Engineer: The target is a bacterial NAD(P)H-dependent FMN reductase.

Target sequence: MRPVAIIIGSVRAIRIGPQVAAWVKERADDQHLLKTEVVDLASWLLPMDDEPGLPVDGIYIQPHTKAWSEKIADCCGFVFVTPQYNWGYPAPLKNALDHLFREWSGKPALTISYGYHGGQKSAAQLAPVLKRLGMKPLTLQPKIMISAMMHTPGGLLRDPHVALKDHEADVDEALREMATMLANHL

Starting minibinder sequence: GTKRYLVTVVIAAGDPEPLRTVEVEIEVPSDATEDELKEVAIAKAEAEEELGEDQGFWVRSAKELKS

Every structure here, and every verdict on whether an edit helps, hurts or preserves binding, is computed rather than measured.

Engineer: The first candidate is Asp54→Ser, in a binder loop. What does the aspartate touch, and how does the edit fare?

Analyst: The starting binder has no reliable placement on the target, so Asp54 has no known partners. The calculation disfavors serine. This candidate cannot be placed either, which leaves no contacts to explain the result.

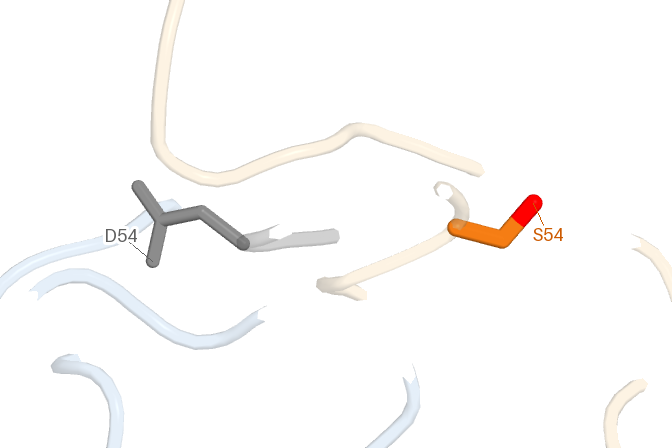
Asp54→Ser, with the old binder laid onto the new pose and the old side chain gray and the new orange; target residues, blue in these close-ups, are too distant to appear. Here and below, any dashes link polar atoms that lie close in one sampled model; some don't hold up in repeat predictions, and the text doesn't count them.

Engineer: What about Glu39→Asp, which shortens an acidic side chain in the binder's first helix?

Analyst: Glu39 likewise has no assignable contacts. The edit is predicted to weaken binding, and the pose remains uncertain. Aspartate generally suits helices less well than glutamate, which may contribute.

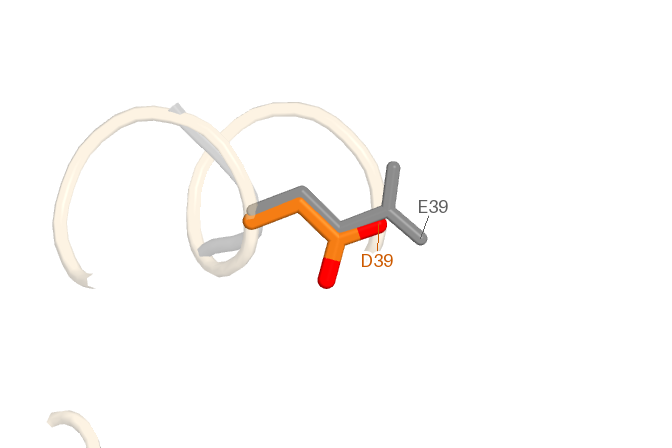
Glu39→Asp, with the old binder laid onto the new pose and no target residue near enough to draw.

Engineer: Glu17→Tyr puts an aromatic ring in the loop after the binder's first strand. Does that matter?

Analyst: The glutamate's partners are unknown, and predicted binding is essentially unchanged. There is still no dependable pose, and the starting binder remains the parent sequence.

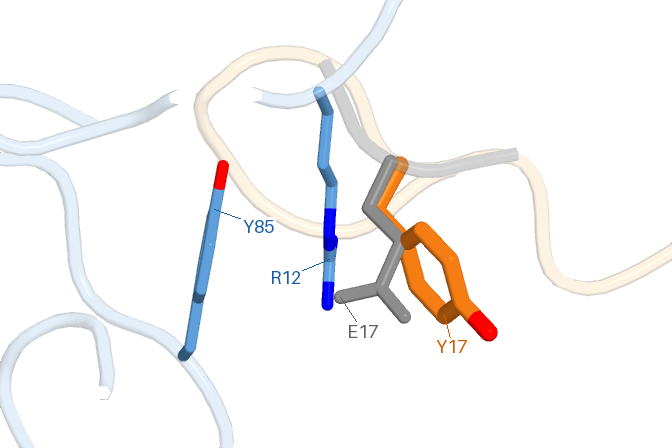
Glu17→Tyr, shown with target Arg12 and Tyr85.

Engineer: And Trp58→Ser, in the binder's third strand?

Analyst: What Trp58 touches cannot yet be said. Serine is disfavored by the calculation, again without a trustworthy pose. Losing so large a ring could remove useful packing surface, though that is conjecture.

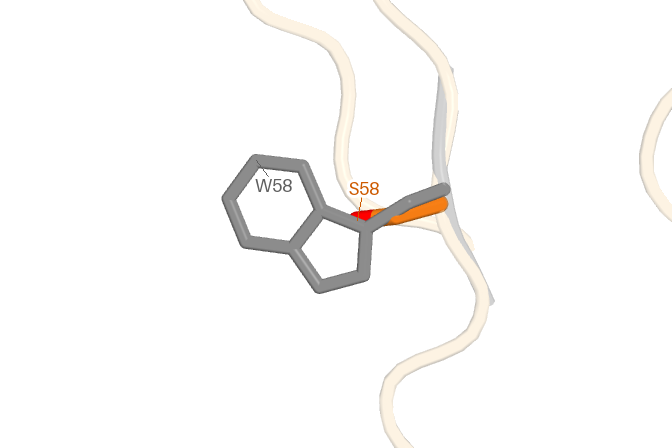
Trp58→Ser, with the old binder laid onto the new pose and no target residue within drawing range.

Engineer: How does Ala12→Met do, in the binder's first strand?

Analyst: The alanine has no established target contacts, and methionine is predicted to weaken binding. The complex is too uncertain to show why.

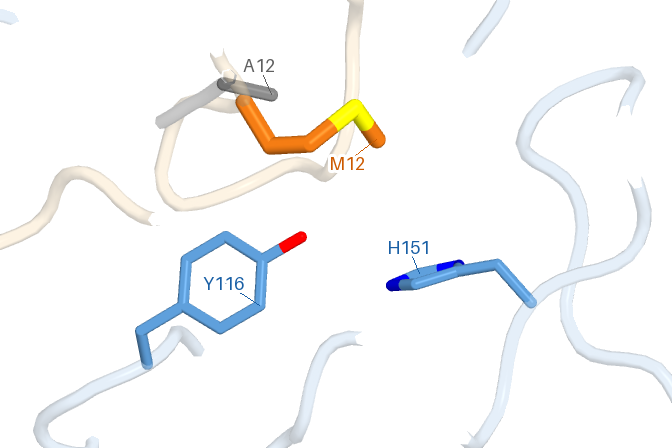
Ala12→Met, shown with target Tyr116 and His151.

Engineer: Lys38→Arg swaps one positive side chain for another in the binder's first helix. What happens?

Analyst: Lys38 has no partners that can be named. The calculation strongly favors arginine, and this candidate becomes the parent sequence. The binder now adopts a confident pose, with its Arg38 resting against target Met149, though also near the like charge of target Arg158. Contact with methionine may help, but lysine could offer similar packing, so this hardly explains so large a gain.

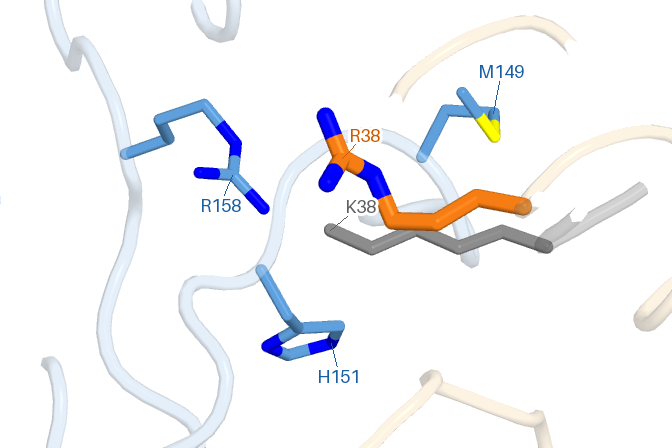
Lys38→Arg, shown with target Met149, His151 and Arg158.

Engineer: What of the opposite swap, Arg60→Lys, in the binder's third strand?

Analyst: Arg60 only grazes target Pro153. Lysine is predicted to weaken binding, so arginine stays. The new residue grazes the same proline, and binder Asp15 gains a backbone-to-backbone hydrogen bond with target Ile16. Neither accounts for the loss.

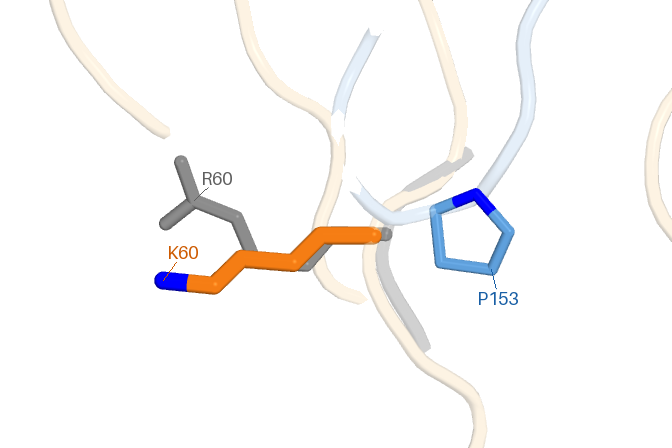
Arg60→Lys, shown with target Pro153.

Engineer: Phe57→Leu replaces a ring with a branched hydrocarbon in that strand. How does it compare?

Analyst: Phe57 makes only glancing contact with target Tyr116, Ala148 and His151. Leucine is favored by the calculation and joins Arg38 in the parent sequence. It brushes the same residues, and the differences appear elsewhere. The backbones of binder Ala13 and Glu17 gain hydrogen bonds to target Arg12, and binder Pro16 settles against target Ile14. Meanwhile, binder Asp15 stops packing against target Pro83 and Tyr114, and Glu17 against target Arg12. The benefit may be indirect, through a reseating of the binder's 13–18 loop.

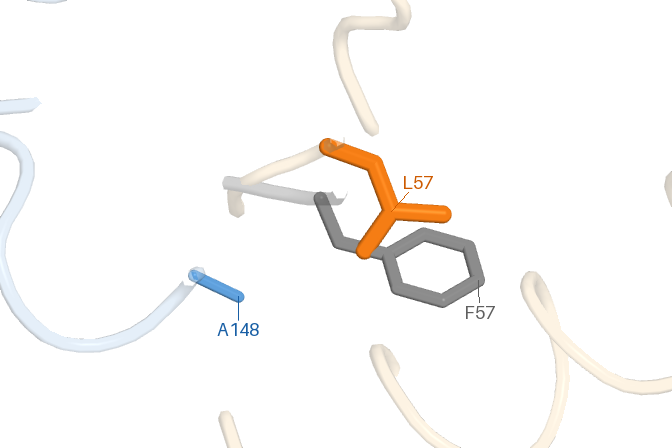
Phe57→Leu, shown with target Ala148.

Engineer: Arg38→Gln removes the charge from a binder residue that lies against target Met149 and near target Arg158. What follows?

Analyst: Predicted binding is about level, and the parent sequence keeps arginine. Glutamine retains the Met149 contact without the like-charge pairing, while binder Ile42 loses its own contact with Met149. A positive charge appears unnecessary here.

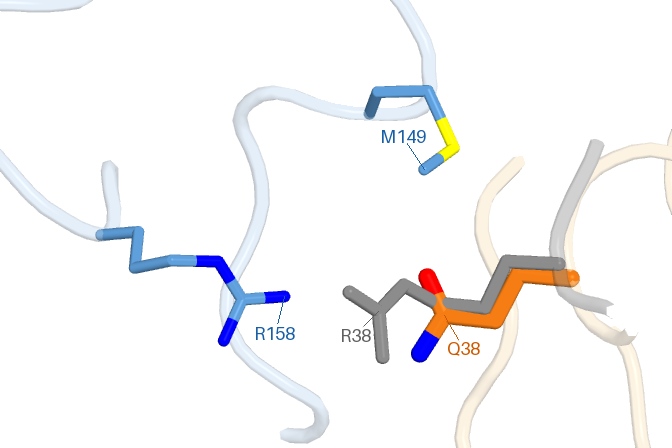
Arg38→Gln, shown with target Met149 and Arg158.

Engineer: Next is Asp15→Pro + Arg38→Pro. What do those binder residues do beforehand?

Analyst: Asp15, in the loop, lies against target Arg15 and Tyr85. It hydrogen-bonds to the target's Tyr85 and Tyr114 side chains and Ile16 backbone. Arg38 sits on target Met149, near Arg158. The pair is heavily disfavored by the calculation, and the binder can no longer be placed reliably. Proline cannot reproduce aspartate's side-chain hydrogen bonds, and it tends to disrupt helices, so either edit or both could be responsible.

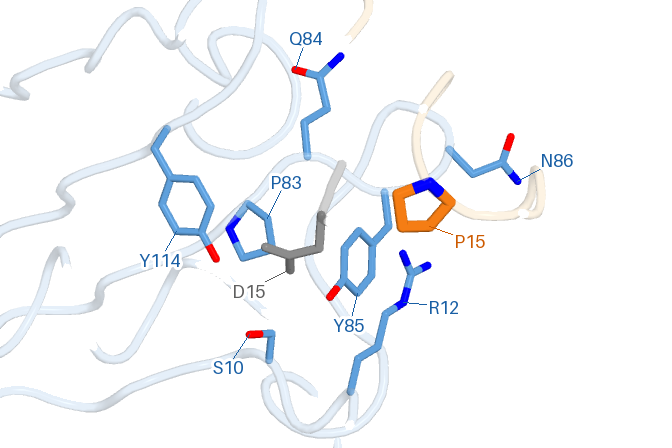
Asp15→Pro, with the variant laid onto the earlier design's pose, among target Ser10, Arg12, Pro83, Gln84, Tyr85, Asn86 and Tyr114.

Engineer: Arg38→Val puts a short, nonpolar residue at that same site by target Met149 and Arg158. What is the result?

Analyst: The calculation finds little difference, so arginine remains. Valine also packs against Met149. Binder Asp15 picks up target Pro83 and Tyr114, and binder Pro16 reaches target His151. In exchange, binder Glu17 and Pro18 lose their respective hydrogen bond and packing with target Arg12, and binder Ile42 leaves Met149. Arginine, glutamine and valine all touch the methionine and fare alike, suggesting a tolerant site, though the earlier gap between lysine and arginine stays unexplained.

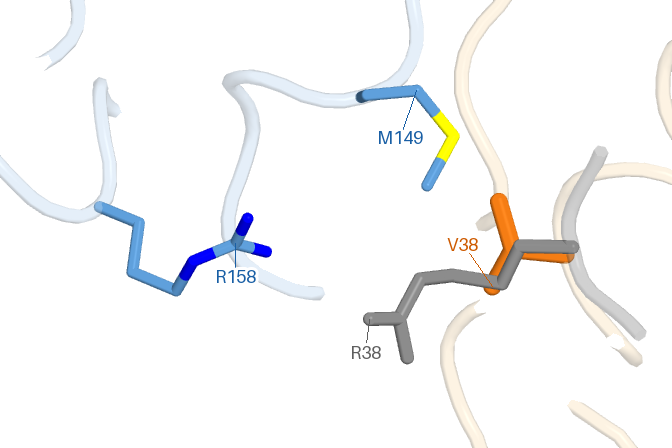
Arg38→Val, shown with target Met149 and Arg158.

Engineer: What does Asp15→Trp do on its own?

Analyst: Binder Asp15 sits against target Arg15 and Tyr85, with hydrogen bonds to target Tyr85, Tyr114 and the Ile16 backbone. Tryptophan is predicted to weaken binding sharply, and no dependable pose survives. A small carboxylate can accept hydrogen bonds from tyrosine hydroxyls and backbone amides. A bulky indole cannot do that job and may not fit.

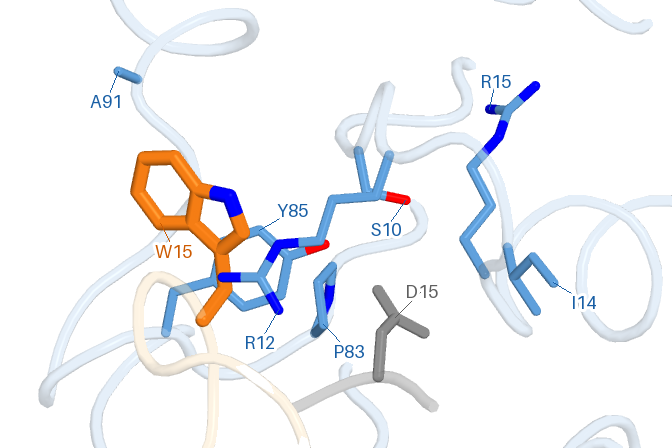
Asp15→Trp, with the variant laid onto the earlier design's pose, among target Ser10, Arg12, Ile14, Arg15, Pro83, Tyr85 and Ala91.

Engineer: And Gly14→Asp, next door in the binder loop?

Analyst: Gly14 lightly brushes target Pro83, Gln84, Tyr85, Tyr114 and Tyr116. The calculation disfavors aspartate by a wide margin. The new residue does pack against target Gly115 and hydrogen-bond to the target's Tyr116 backbone, while binder Asp15 gains target Pro83 and Tyr114, and binder Pro16 gains target His151. But binder Ala13 loses its hydrogen bond to target Arg12, and Pro16 leaves target Ile14 and Arg15. A side chain in this confined spot probably displaces the loop, at a cost the new contacts do not repay.

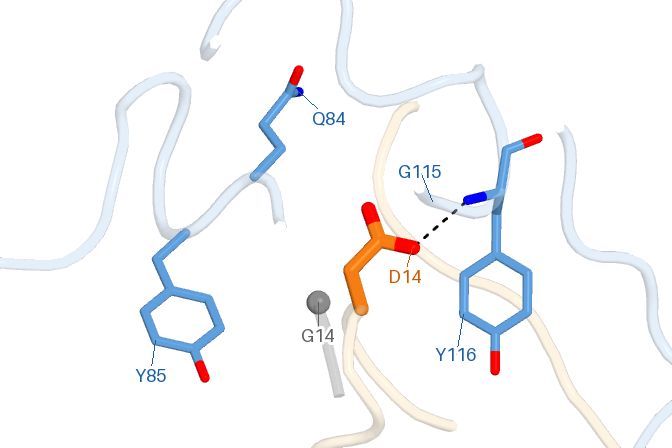
Gly14→Asp, shown with target Gln84, Tyr85, Gly115 and Tyr116.

Engineer: How about Pro16→Trp, in the same loop?

Analyst: Binder Pro16 nestles against target Ile14, Arg15, Ile16 and Gly155. A large drop in binding is predicted with tryptophan, and the placement becomes uncertain. Proline's compact ring probably both fits this largely nonpolar patch and shapes the loop, whereas tryptophan adds bulk and removes the backbone constraint.

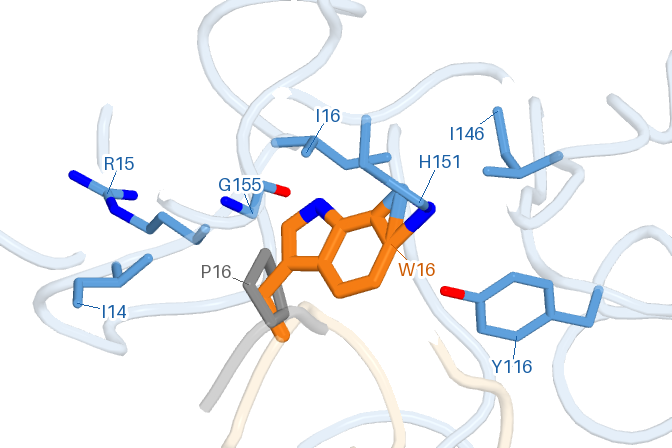
Pro16→Trp, shown with target Ile14, Arg15, Ile16, Tyr116, Ile146, His151 and Gly155.

Engineer: What happens with Pro18→Gln, a little farther along?

Analyst: Binder Pro18 leans on target Arg12. Glutamine is strongly disfavored by the calculation and leaves the binder without a credible pose. That seems a steep price for so modest a contact, so the proline may matter mainly for stiffening the loop.

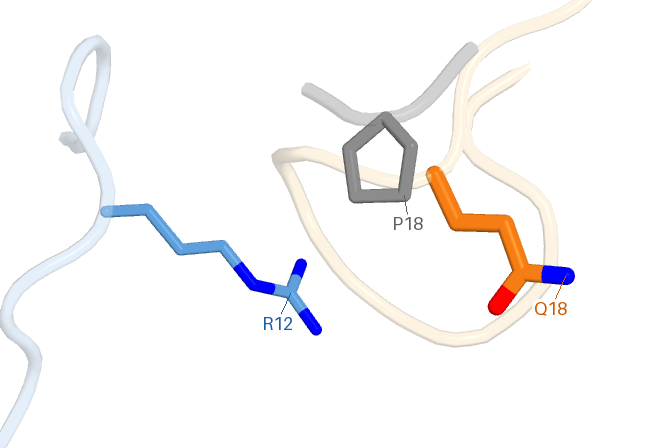
Pro18→Gln, with the variant laid onto the earlier design's pose, beside target Arg12.

Engineer: Glu17→Thr + Trp58→Tyr changes both the binder's loop and its third strand. How does that turn out?

Analyst: Glu17 packs against target Ile14, and its backbone hydrogen-bonds to target Arg12. Trp58 covers target His151, Pro153 and Gly155, and hydrogen-bonds to the target backbone at Thr152 and Pro153. Together the edits are predicted to strengthen binding, and both enter the parent sequence. Thr17 now packs against Arg12 and hydrogen-bonds to the Ile14 backbone, while binder Pro18 loses its contact with Arg12. Tyr58 gives up tryptophan's hydrogen bonds but keeps its packing partners and adds target Gly154. A short hydroxyl side chain may suit the nearby backbone, and a flat ring may suit the proline and glycine surface, but neither edit can be credited alone.

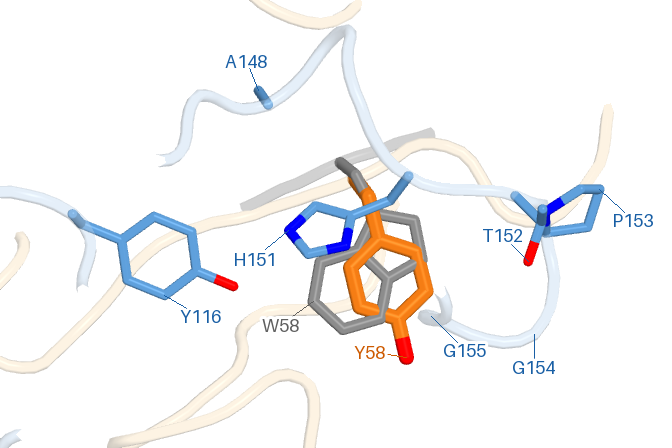
Trp58→Tyr, shown with target Tyr116, Ala148, His151, Thr152, Pro153, Gly154 and Gly155.

Engineer: Asp15→Leu keeps roughly the same shape but removes the charge. What does the calculation say?

Analyst: Binder Asp15 now packs against target Arg15, Tyr85 and Tyr114, and still hydrogen-bonds to both tyrosines and the target's Ile16 backbone. Leucine is predicted to weaken binding greatly, and the pose is no longer reliable. Since it fares poorly just as tryptophan does, excess bulk is unlikely to be the whole explanation. The site appears to need the carboxylate's polar interactions.

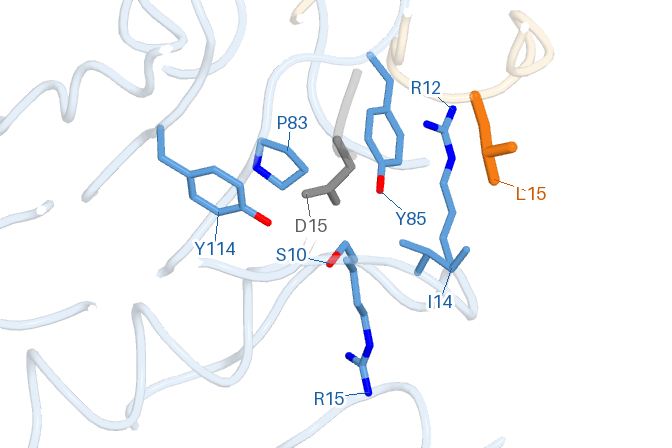
Asp15→Leu, with the variant laid onto the earlier design's pose, among target Ser10, Arg12, Ile14, Arg15, Pro83, Tyr85 and Tyr114.

Engineer: What about Asp54→Glu + Gly56→Asn, in a binder loop and the adjoining third strand?

Analyst: Asp54 hydrogen-bonds to target Gln84 and to the target backbone at Asn86 and Trp87. Gly56 just skims target Tyr116. The combination is strongly disfavored by the calculation. Glu54 merely packs against Gln84, without those hydrogen bonds, and Asn56 packs against Tyr116. Binder Asp15 gains target Pro83, while binder Tyr58 loses target Gly154. Glutamate may be too long for aspartate's bonding geometry, or asparagine may crowd the tyrosine; the effects cannot be separated.

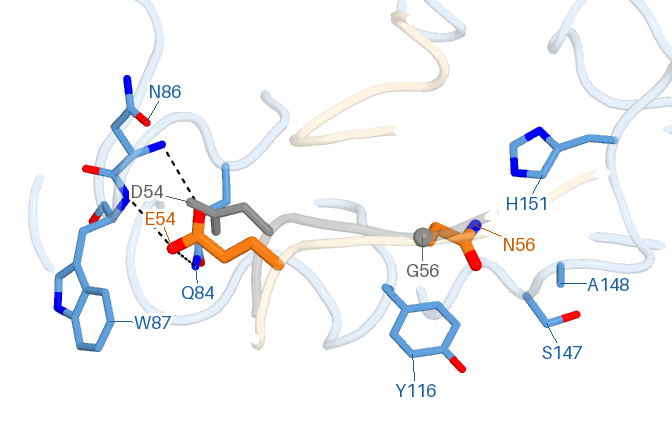
Asp54→Glu + Gly56→Asn, shown with target Gln84, Asn86, Trp87, Tyr116, Ser147, Ala148 and His151.

Engineer: Which design is best overall?

Analyst: The one carrying Glu17→Thr + Lys38→Arg + Phe57→Leu + Trp58→Tyr. It has a confidently modelled interface and is predicted to bind far better than the start.

Final sequence: GTKRYLVTVVIAAGDPTPLRTVEVEIEVPSDATEDELREVAIAKAEAEEELGEDQGLYVRSAKELKS

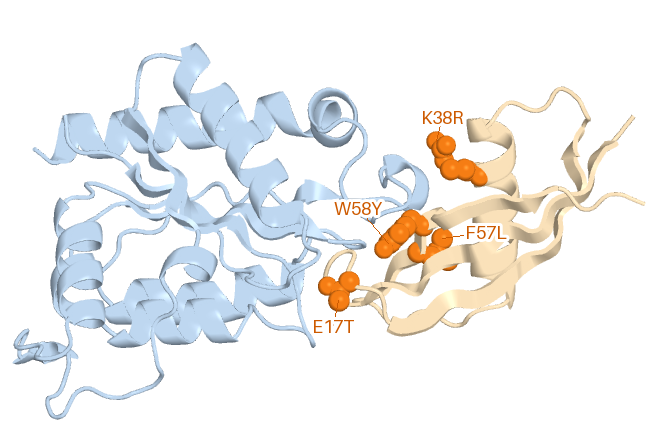
The final complex, with the target pale blue, the binder pale orange and side chains that differ from the start as orange spheres.

Engineer: So what does this target want from a binder?

Analyst: The predictions favor a compact, well-shaped binder loop at positions 13–18. Its Asp15 hydrogen-bonds to target Tyr85, Tyr114 and the Ile16 backbone, with Gly14 leaving room beside it. Pro16 and Pro18 supply rigidity and packing around target Ile14, while Ala13 and Thr17 hydrogen-bond to target Arg12 and Ile14, respectively.

A second polar anchor comes from binder Asp54, bonded to target Gln84 and the Asn86 and Trp87 backbone. Binder Glu53, never varied, adds hydrogen bonds to target Gln84 and His117 and a salt bridge with target Lys121.

The binder's helix surrounds target Met149 with Asp35, Arg38, Glu39 and Ile42, and position 38 accepts glutamine or valine about as well as arginine. In the binder's third strand, the predictions favor leucine over phenylalanine at 57, arginine over lysine at 60, and an aromatic ring at 58 against the target's 151–155 loop, with tyrosine preferred in combination with Thr17.

They argue against hydrophobic replacements for binder Asp15, aspartate in place of Gly14, losing either loop proline, lysine at 38, serine at 54 or 58, and enlarging positions 54 and 56 together.